Researcher: The target is a NIPSNAP domain-containing protein from Paenibacillus: MCKVFVEYTIDQENRLTYLYYMQKIIKQTGLELFEGTDQPGLFIEIWSDVNYTDYESMKIERLNPIKGSVWESFEDMILGGLSKLHIWHFSNPHTE

The starting binder is an antibody Fv: VH: EVQLVESGGGLVQPGGSLRLSCAASGFDIFFYYMHWVRQAPGKGLEWVGWIFAFEDETDYADSVKGRFTISADTSKNTAYLQMNSLRAEDTAVYYCARIYDGYGYWGQGTLVTVSS VL: DIQMTQSPSSLSASVGDRVTITCRASQDIGDELAWYQQKPGKAPKLLIYSASNLKSGVPSRFSGSGSGTDFTLTISSLQPEDFATYYCQQLKSTPFTFGQGTKVEIK

The predicted pose of the binder on its target:
């Protein structure tokens, strides 16, 4: 089982627009979205069943979004821009 | 890998209707503008219209506005071009495409012939 | 609507020649222009996006330049596989119009 975690802080003035976008994305993809209990505006996306090859493509797309994609709009909503978007791939730990 | 596959082309009489499909794989059409472009035999490329499913937005070239409708079924990852009131000048190969991504993905096209 | 006027409509050149194709927009489109290559019976293939950015995998002999209304596609040393028709497309505003095409024939 593999998961991808995407973390960023949303600028407060963009919060409502961001949540509106994410409602559509969640409905389409089934990702899980959480906000930091002690850090309002800090969000984490959790994507299930993403293999490493698809993660590599997702990382490029999220950090260098193509003009005309939904992900392009995230540059302006993320506090500090896309350089503050962090993305990781996790899989079940191996036993030796 | 990204693939776009058009289907539904054929021979139709003037005034008739036809629906084209663009089945996408390797990406989710929900997140991208999807375009239709046509090319009459021996002629240049003509932009027909686009759909942006994320915002439920469409736009069309004046030559087809009111006669053609672009839609998407994101659960099937498929875009559609509904063509009504077809005219001889609509005879063309119809392509679907994902443009603006630095890769420029195009299908192989499907031929629509409007002839009496 | 933004008109795209492409020049020349056709040309013949030898392998190794420098080939230049121009595209003029009827109004300012910034850098929102793409160049495509199309071979007979095939879908168009993107070469250049945003006027000057080479698509990944396209040979470096292709280059694009220009902004505003005047744009140029250059093939620095023509190869036999470059026989094709070339199109520009403006992506500033709908309808996203194409130039009429330039047919390049290799002698």
């Amino acid at each position: 089982m593999c998961k991808v975690f995407v973390e960023y802080t949303i600028d407060q003035e963009n919060r409502l627009t961001y949540l509106y976008y994410m409602q559509k994305i969640i409905k389409q993809t089934g990702l899980e979205l959480f906000e930091g209990t002690d850090q309002p505006g800090l969000f984490i996306e959790i994507w299930s069943d993403v293999n490493y090859t698809d993660y590599e493509s997702m990382k490029i797309e999220r950090l260098n979004p193509i003009k005309g994609s939904v992900w392009e709009s995230f540059e302006d909503m993320i506090l500090g821009g896309l350089s503050k978007l962090h993305i990781w791939h996790f899989s079940n730990p191996h036993t030796e | 890998e990204v693939q776009l596959v058009e289907s539904g082309g054929g021979l139709v009489q003037p005034g008739g209707s036809l629906r084209l499909s663009c089945a996408a794989s390797g990406f989710d059409i929900f997140f991208y503008y999807m375009h239709w472009v046509r090319q009459a035999p021996g002629k240049g490329l003509e932009w027909v219209g686009w759909i942006f499913a994320f915002e439920d937005e469409t736009d069309y070239a004046d030559s087809v506005k009111g006669r053609f409708t672009i839609s998407a079924d994101t659960s099937k990852n498929t875009a559609y071009l509904q063509m009504n009131s077809l005219r001889a000048e609509d005879t063309a190969v119809y392509y679907c495409a994902r443009i603006y991504d630095g890769y420029g993905y195009w299908g192989q096209g499907t031929l629509v012939t409007v002839s009496s | 609507d933004i008109q795209m006027t492409q020049s020349p409509s056709s040309l013949s050149a030898s392998v190794g020649d420098r080939v230049t194709i121009t595209c003029r927009a009827s109004q300012d489109i910034g850098d929102e222009l793409a160049w495509y290559q199309q071979k007979p019976g095939k879908a168009p293939k993107l070469l250049i996006y945003s006027a000057s950015n080479l698509k990944s995998g396209v040979p470096s002999r292709f280059s694009g330049s220009g902004s505003g209304t005047d744009f140029t596609l250059t093939i620095s040393s023509l190869q036999p596989e470059d026989f094709a028709t070339y199109y520009c497309q403006q992506l500033k505003s709908t309808p996203f119009t194409f130039g009429q095409g330039t047919k390049v024939e290799i002698k």

How does it sit?

Modeller: All structures and binding effects here are computed, not measured. Numbering is sequential along each chain; H: and L: mark the binder's heavy and light chains, and target residues have no prefix.

H:F30 and H:F31 in CDR-H1, with H:F52 and H:F54 in CDR-H2, cover a helical patch of Y21, K24, I25, Q28, T29, V70 and W71. H:D28 and H:T74 hydrogen-bond to Q28, and H:Y32 to E61. H:Y33 and CDR-H3 meet the loop running from I66 to S69. Salt bridges join H:E55 to K24 and L:E32 to K67. Each variant is compared with its parent, the best design so far.

Researcher: True or false: H:F31W binds less tightly than the parent.

Modeller: True, predicted binding is far weaker. Tryptophan still touches I25, T29, V70 and W71, but the backbone hydrogen bond to V70 goes. H:E55 gains a bond to Y21, while H:T74 loses its bond to Q28. The larger ring may shift the loop.

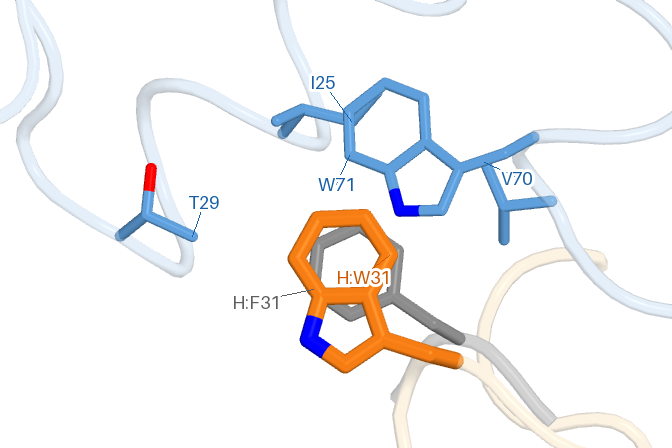
H:F31W beside I25, T29, V70 and W71, with the old side chain gray, the new one orange and target residues blue. In every panel, a dashed line is a polar contact in that particular model; the discussion ignores those that don't recur across predictions.

Researcher: Give me a call on H:F30L: keep, cut, or indifferent?

Modeller: Cut; predicted binding worsens greatly. Phenylalanine lies against K24 and Q28. The leucine variant cannot be placed reliably, so blaming the lost ring surface is only an inference.

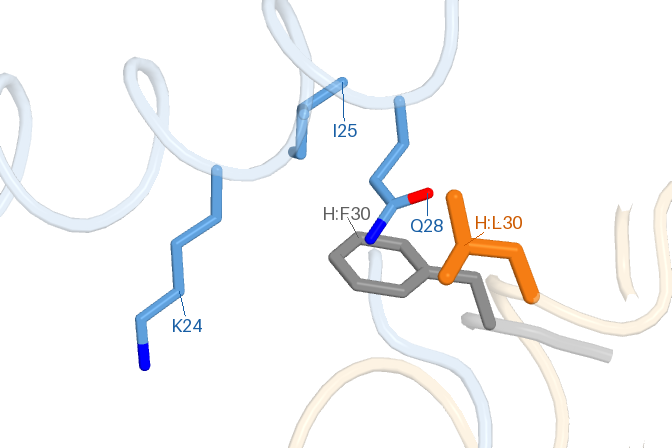
H:F30L beside K24, I25 and Q28.

Researcher: Would H:D28V strengthen the grip?

Modeller: No, it weakens the modelled grip. Aspartate touches Q28 and hydrogen-bonds to it. Valine's side chain cannot form that bond and finds no lasting contact.

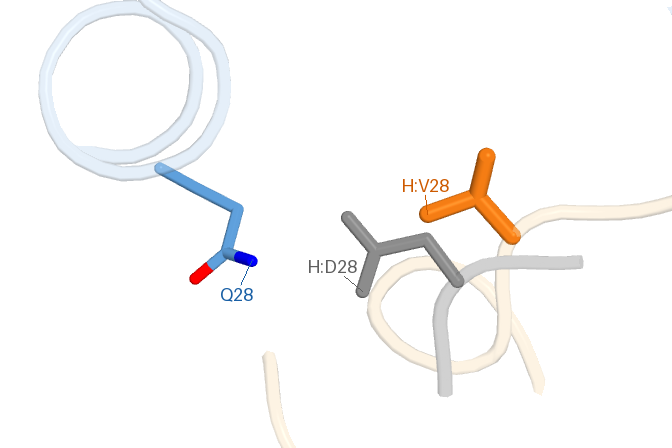
H:D28V beside Q28.

Researcher: Does H:F31N lose or gain affinity?

Modeller: It loses predicted affinity. Asparagine keeps the backbone bond and the contacts with V70 and W71, but misses I25 and T29. It is probably too small and polar for this largely hydrophobic site.

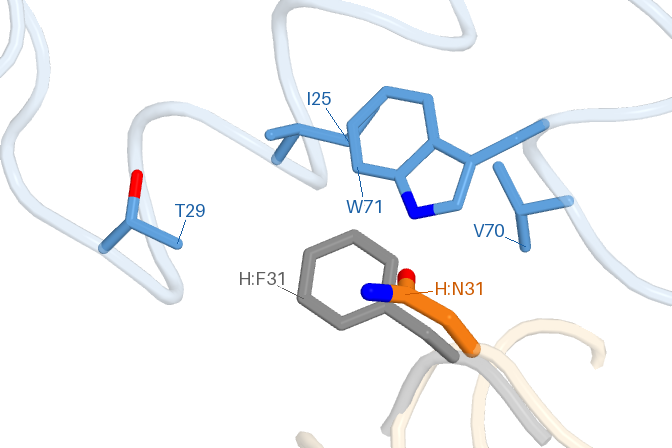
H:F31N beside I25, T29, V70 and W71.

Researcher: True or false: H:Y33H/H:F54L binds less tightly than the parent.

Modeller: True, it is predicted to bind less tightly. Histidine adds a hydrogen bond to the G68 backbone, and leucine retains phenylalanine's partners, while H:D28 sits less snugly against Q28. This variant alone cannot assign the loss to either substitution.

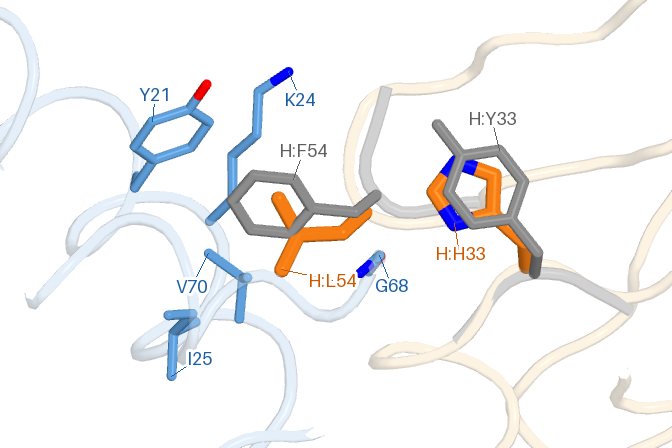
H:Y33H/H:F54L beside Y21, K24, I25, G68 and V70.

Researcher: Keep, cut, or indifferent on H:Y103T?

Modeller: Keep; computed binding improves. Tyrosine at this CDR-H3 position has no stable target contact, whereas threonine meets I66, perhaps because a compact side chain fits better there. H:D101 leaves I66 and H:D28 loses its packing against Q28. This becomes the parent.

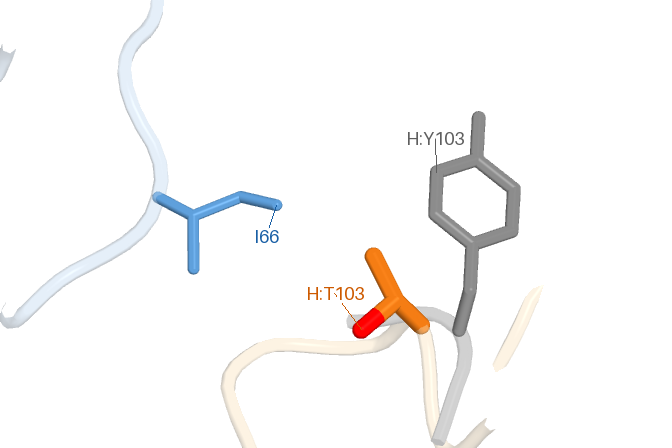
H:Y103T beside I66.

Researcher: Would H:Y33H/H:G102S strengthen the grip?

Modeller: Yes, it strengthens predicted binding. Histidine stays against G68 and adds a hydrogen bond to its backbone. Neither glycine nor serine at H:102 holds a target contact, and H:T103 eases away from I66. The new bond may help, but serine could also shape CDR-H3, so neither gets sole credit. Both carry forward.

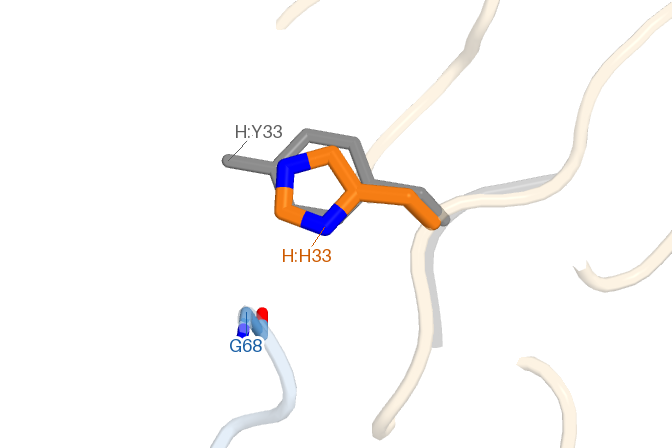
H:Y33H beside G68.

Researcher: Does H:R98P lose or gain affinity?

Modeller: Neither; predicted affinity is about the same. Arginine, at the base of CDR-H3, only grazes I66, and proline makes no persistent contact, so there seems little to lose.

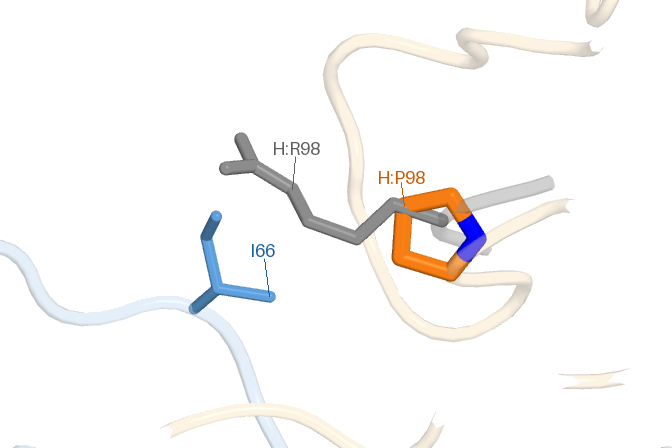
H:R98P beside I66.

Researcher: True or false: H:F31L/H:T103E binds less tightly than the parent.

Modeller: True, far less tightly in the prediction. Leucine holds V70 and W71 but gives up I25 and T29. Glutamate lies closer against I66 than threonine does, while H:Y32 leaves I66. The gap at H:31 resembles that with asparagine, though the added charge could also matter.

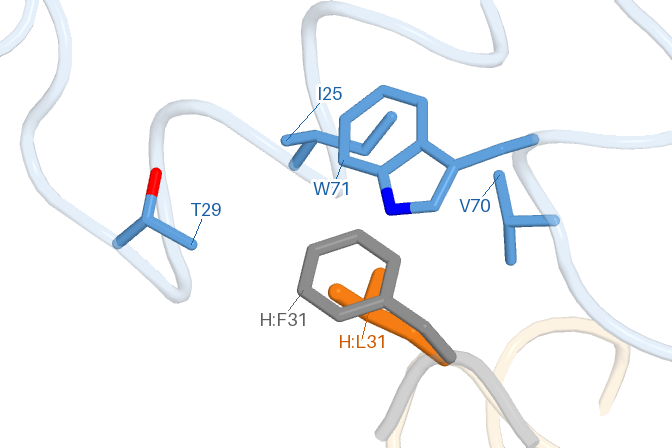
H:F31L beside I25, T29, V70 and W71.

Researcher: What is your call on H:D101R?

Modeller: Cut; modelled binding worsens sharply. In this parent the CDR-H3 aspartate touches I66. Arginine instead lies against K67, bringing positive charges together, and repulsion is a likely cause.

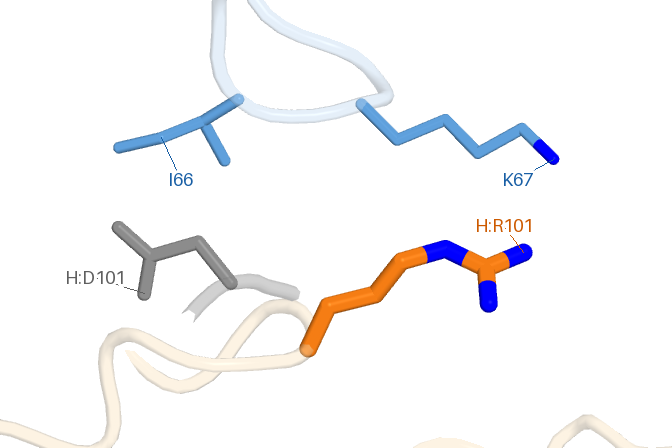
H:D101R beside I66 and K67.

Researcher: Would H:D28T tighten the hold on the target?

Modeller: No, the predicted hold weakens. Threonine has a hydroxyl, yet like valine it fails to keep the bond to Q28. Polarity alone seems insufficient; aspartate's shape or charge may matter.

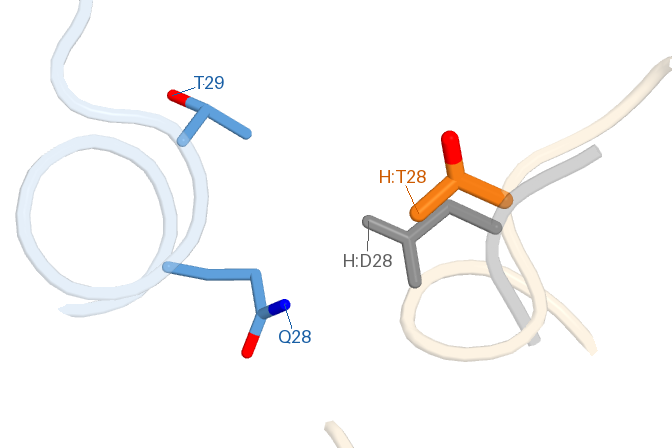
H:D28T beside Q28 and T29.

Researcher: Does H:F54L on its own lose or gain affinity?

Modeller: It loses a great deal of predicted affinity. Leucine still meets Y21, K24, I25 and V70 and keeps the backbone bond to K24. Nearby, H:E55 trades its K24 salt bridge for a hydrogen bond to Y21. That trade may be costly, or a flat ring may fill the site better.

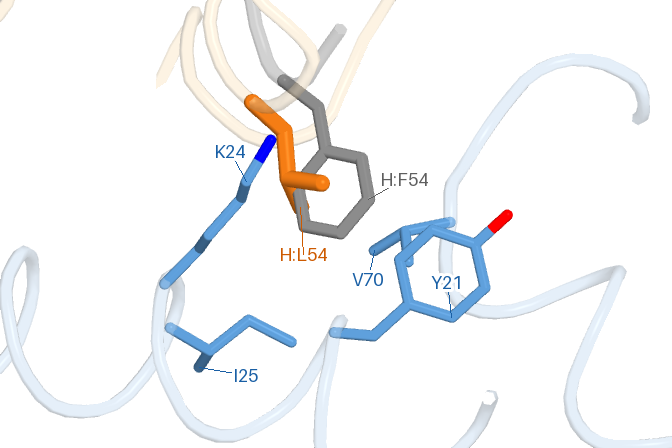
H:F54L beside Y21, K24, I25 and V70.

Researcher: True or false: H:Y100W binds less tightly than the parent.

Modeller: False; computed binding is roughly equal. This CDR-H3 tyrosine only brushes I66 and K67. Tryptophan rests against K67 and H:T103 regains I66, without evident benefit, so the parent stays.

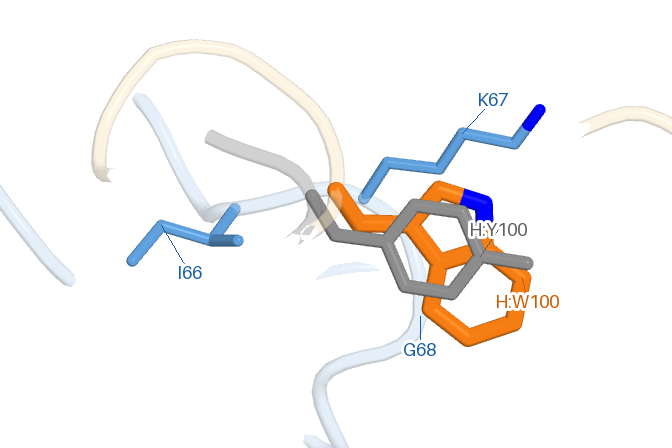
H:Y100W beside I66, K67 and G68.

Researcher: Keep, cut, or indifferent on H:F30L/H:F31G?

Modeller: Cut; predicted binding is far worse. Leucine keeps Q28 but loses K24, glycine retains only the backbone bond to V70, and H:F52 comes off V70. New contacts elsewhere apparently cannot replace the lost aromatic surface.

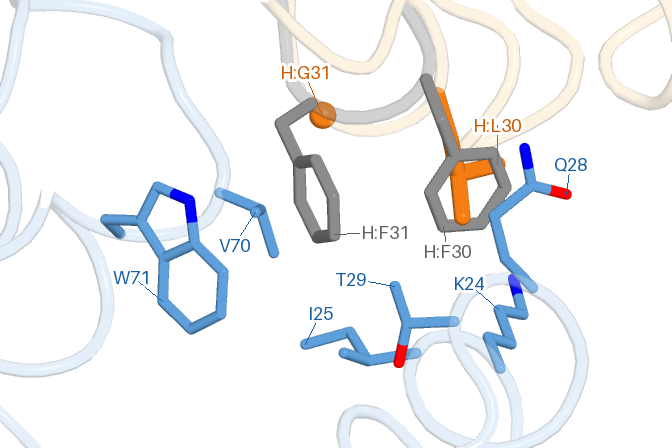
H:F30L/H:F31G beside K24, I25, Q28, T29, V70 and W71.

Researcher: Would H:F54Y strengthen the grip?

Modeller: No, the modelled grip is much weaker. Tyrosine preserves phenylalanine's contacts and adds a hydrogen bond to the Y21 backbone, so the contacts do not explain the loss. Possibly burying the hydroxyl costs more than that bond returns.

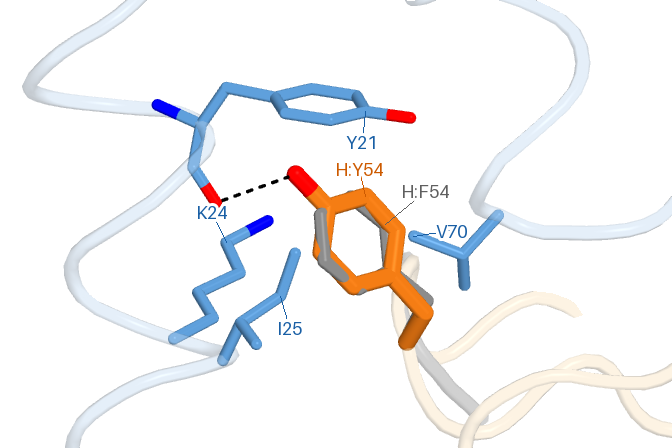
H:F54Y beside Y21, K24, I25 and V70.

Researcher: Does H:R98M lose or gain affinity?

Modeller: It gains predicted affinity. Methionine settles against I66, which arginine only skims. H:Y100 and H:T103 also close on I66, and H:Y100 reaches G68. This hydrophobic cluster seems to outweigh losing the hydrogen bonds from H:F31 to V70 and H:H33 to G68, and the salt bridge from L:E32 to K67. This becomes the parent.

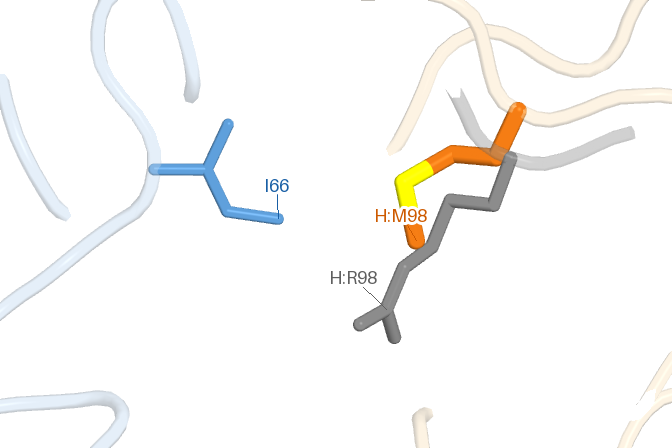
H:R98M beside I66.

Researcher: True or false: H:F30I/H:Y100M binds less tightly than the parent.

Modeller: True, it is expected to bind far less tightly. Isoleucine keeps Q28 but loses K24. Methionine at H:100 leaves G68 and only brushes I66 and K67, while H:M98 also loses I66. The hydrogen bonds to V70 and G68 return, but H:T74's to Q28 goes. Either substitution could be responsible.

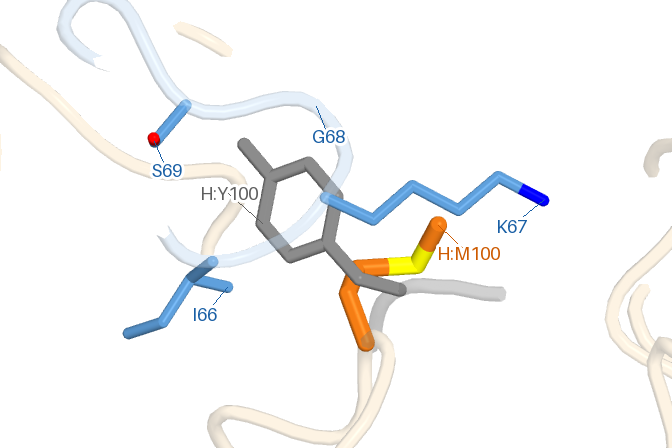
H:Y100M beside I66, K67, G68 and S69.

Researcher: What is your call on H:F54T?

Modeller: Cut; predicted binding falls steeply. Threonine keeps V70 and the backbone bond to K24, but seems too short to cover Y21, K24 and I25 as the ring does. H:M98 and H:Y100 also slip off I66.

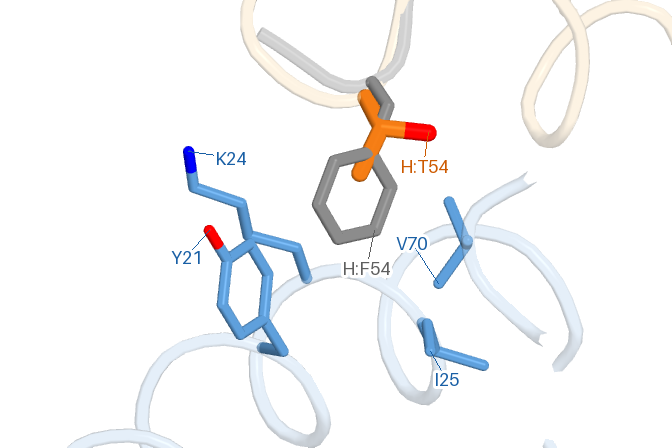
H:F54T beside Y21, K24, I25 and V70.

Researcher: Which design is best overall?

Modeller: The one carrying H:Y33H/H:R98M/H:G102S/H:Y103T. It is predicted to bind far better than the starting design, with a confidently modelled interface: VH: EVQLVESGGGLVQPGGSLRLSCAASGFDIFFYHMHWVRQAPGKGLEWVGWIFAFEDETDYADSVKGRFTISADTSKNTAYLQMNSLRAEDTAVYYCAMIYDSTGYWGQGTLVTVSS VL: DIQMTQSPSSLSASVGDRVTITCRASQDIGDELAWYQQKPGKAPKLLIYSASNLKSGVPSRFSGSGSGTDFTLTISSLQPEDFATYYCQQLKSTPFTFGQGTKVEIK

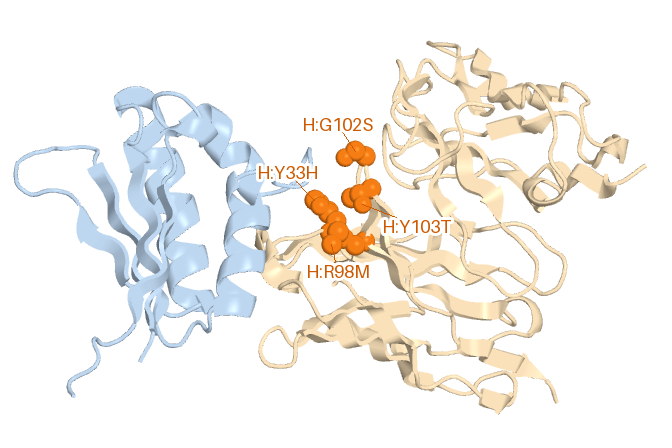
The whole final complex, with the target pale blue, the binder pale orange and side chains that differ from the start as orange spheres.

Researcher: What does this target want from a binder?

Modeller: The predictions favor phenylalanine at H:30, H:31 and H:54, covering the helical patch around K24, I25 and V70, with aspartate at H:28 hydrogen-bonding to Q28. Around I66 they favor uncharged side chains that fit closely: methionine at H:98 and threonine at H:103, alongside an aromatic residue at H:100. Histidine at H:33 and serine at H:102 are supported only as a pair.

They disfavor smaller side chains in place of those phenylalanines, and even related rings such as tryptophan at H:31 or tyrosine at H:54. They also argue against valine or threonine at H:28, and a positive charge at H:101, next to K67. An extra hydrogen bond alone is no guarantee of better predicted binding.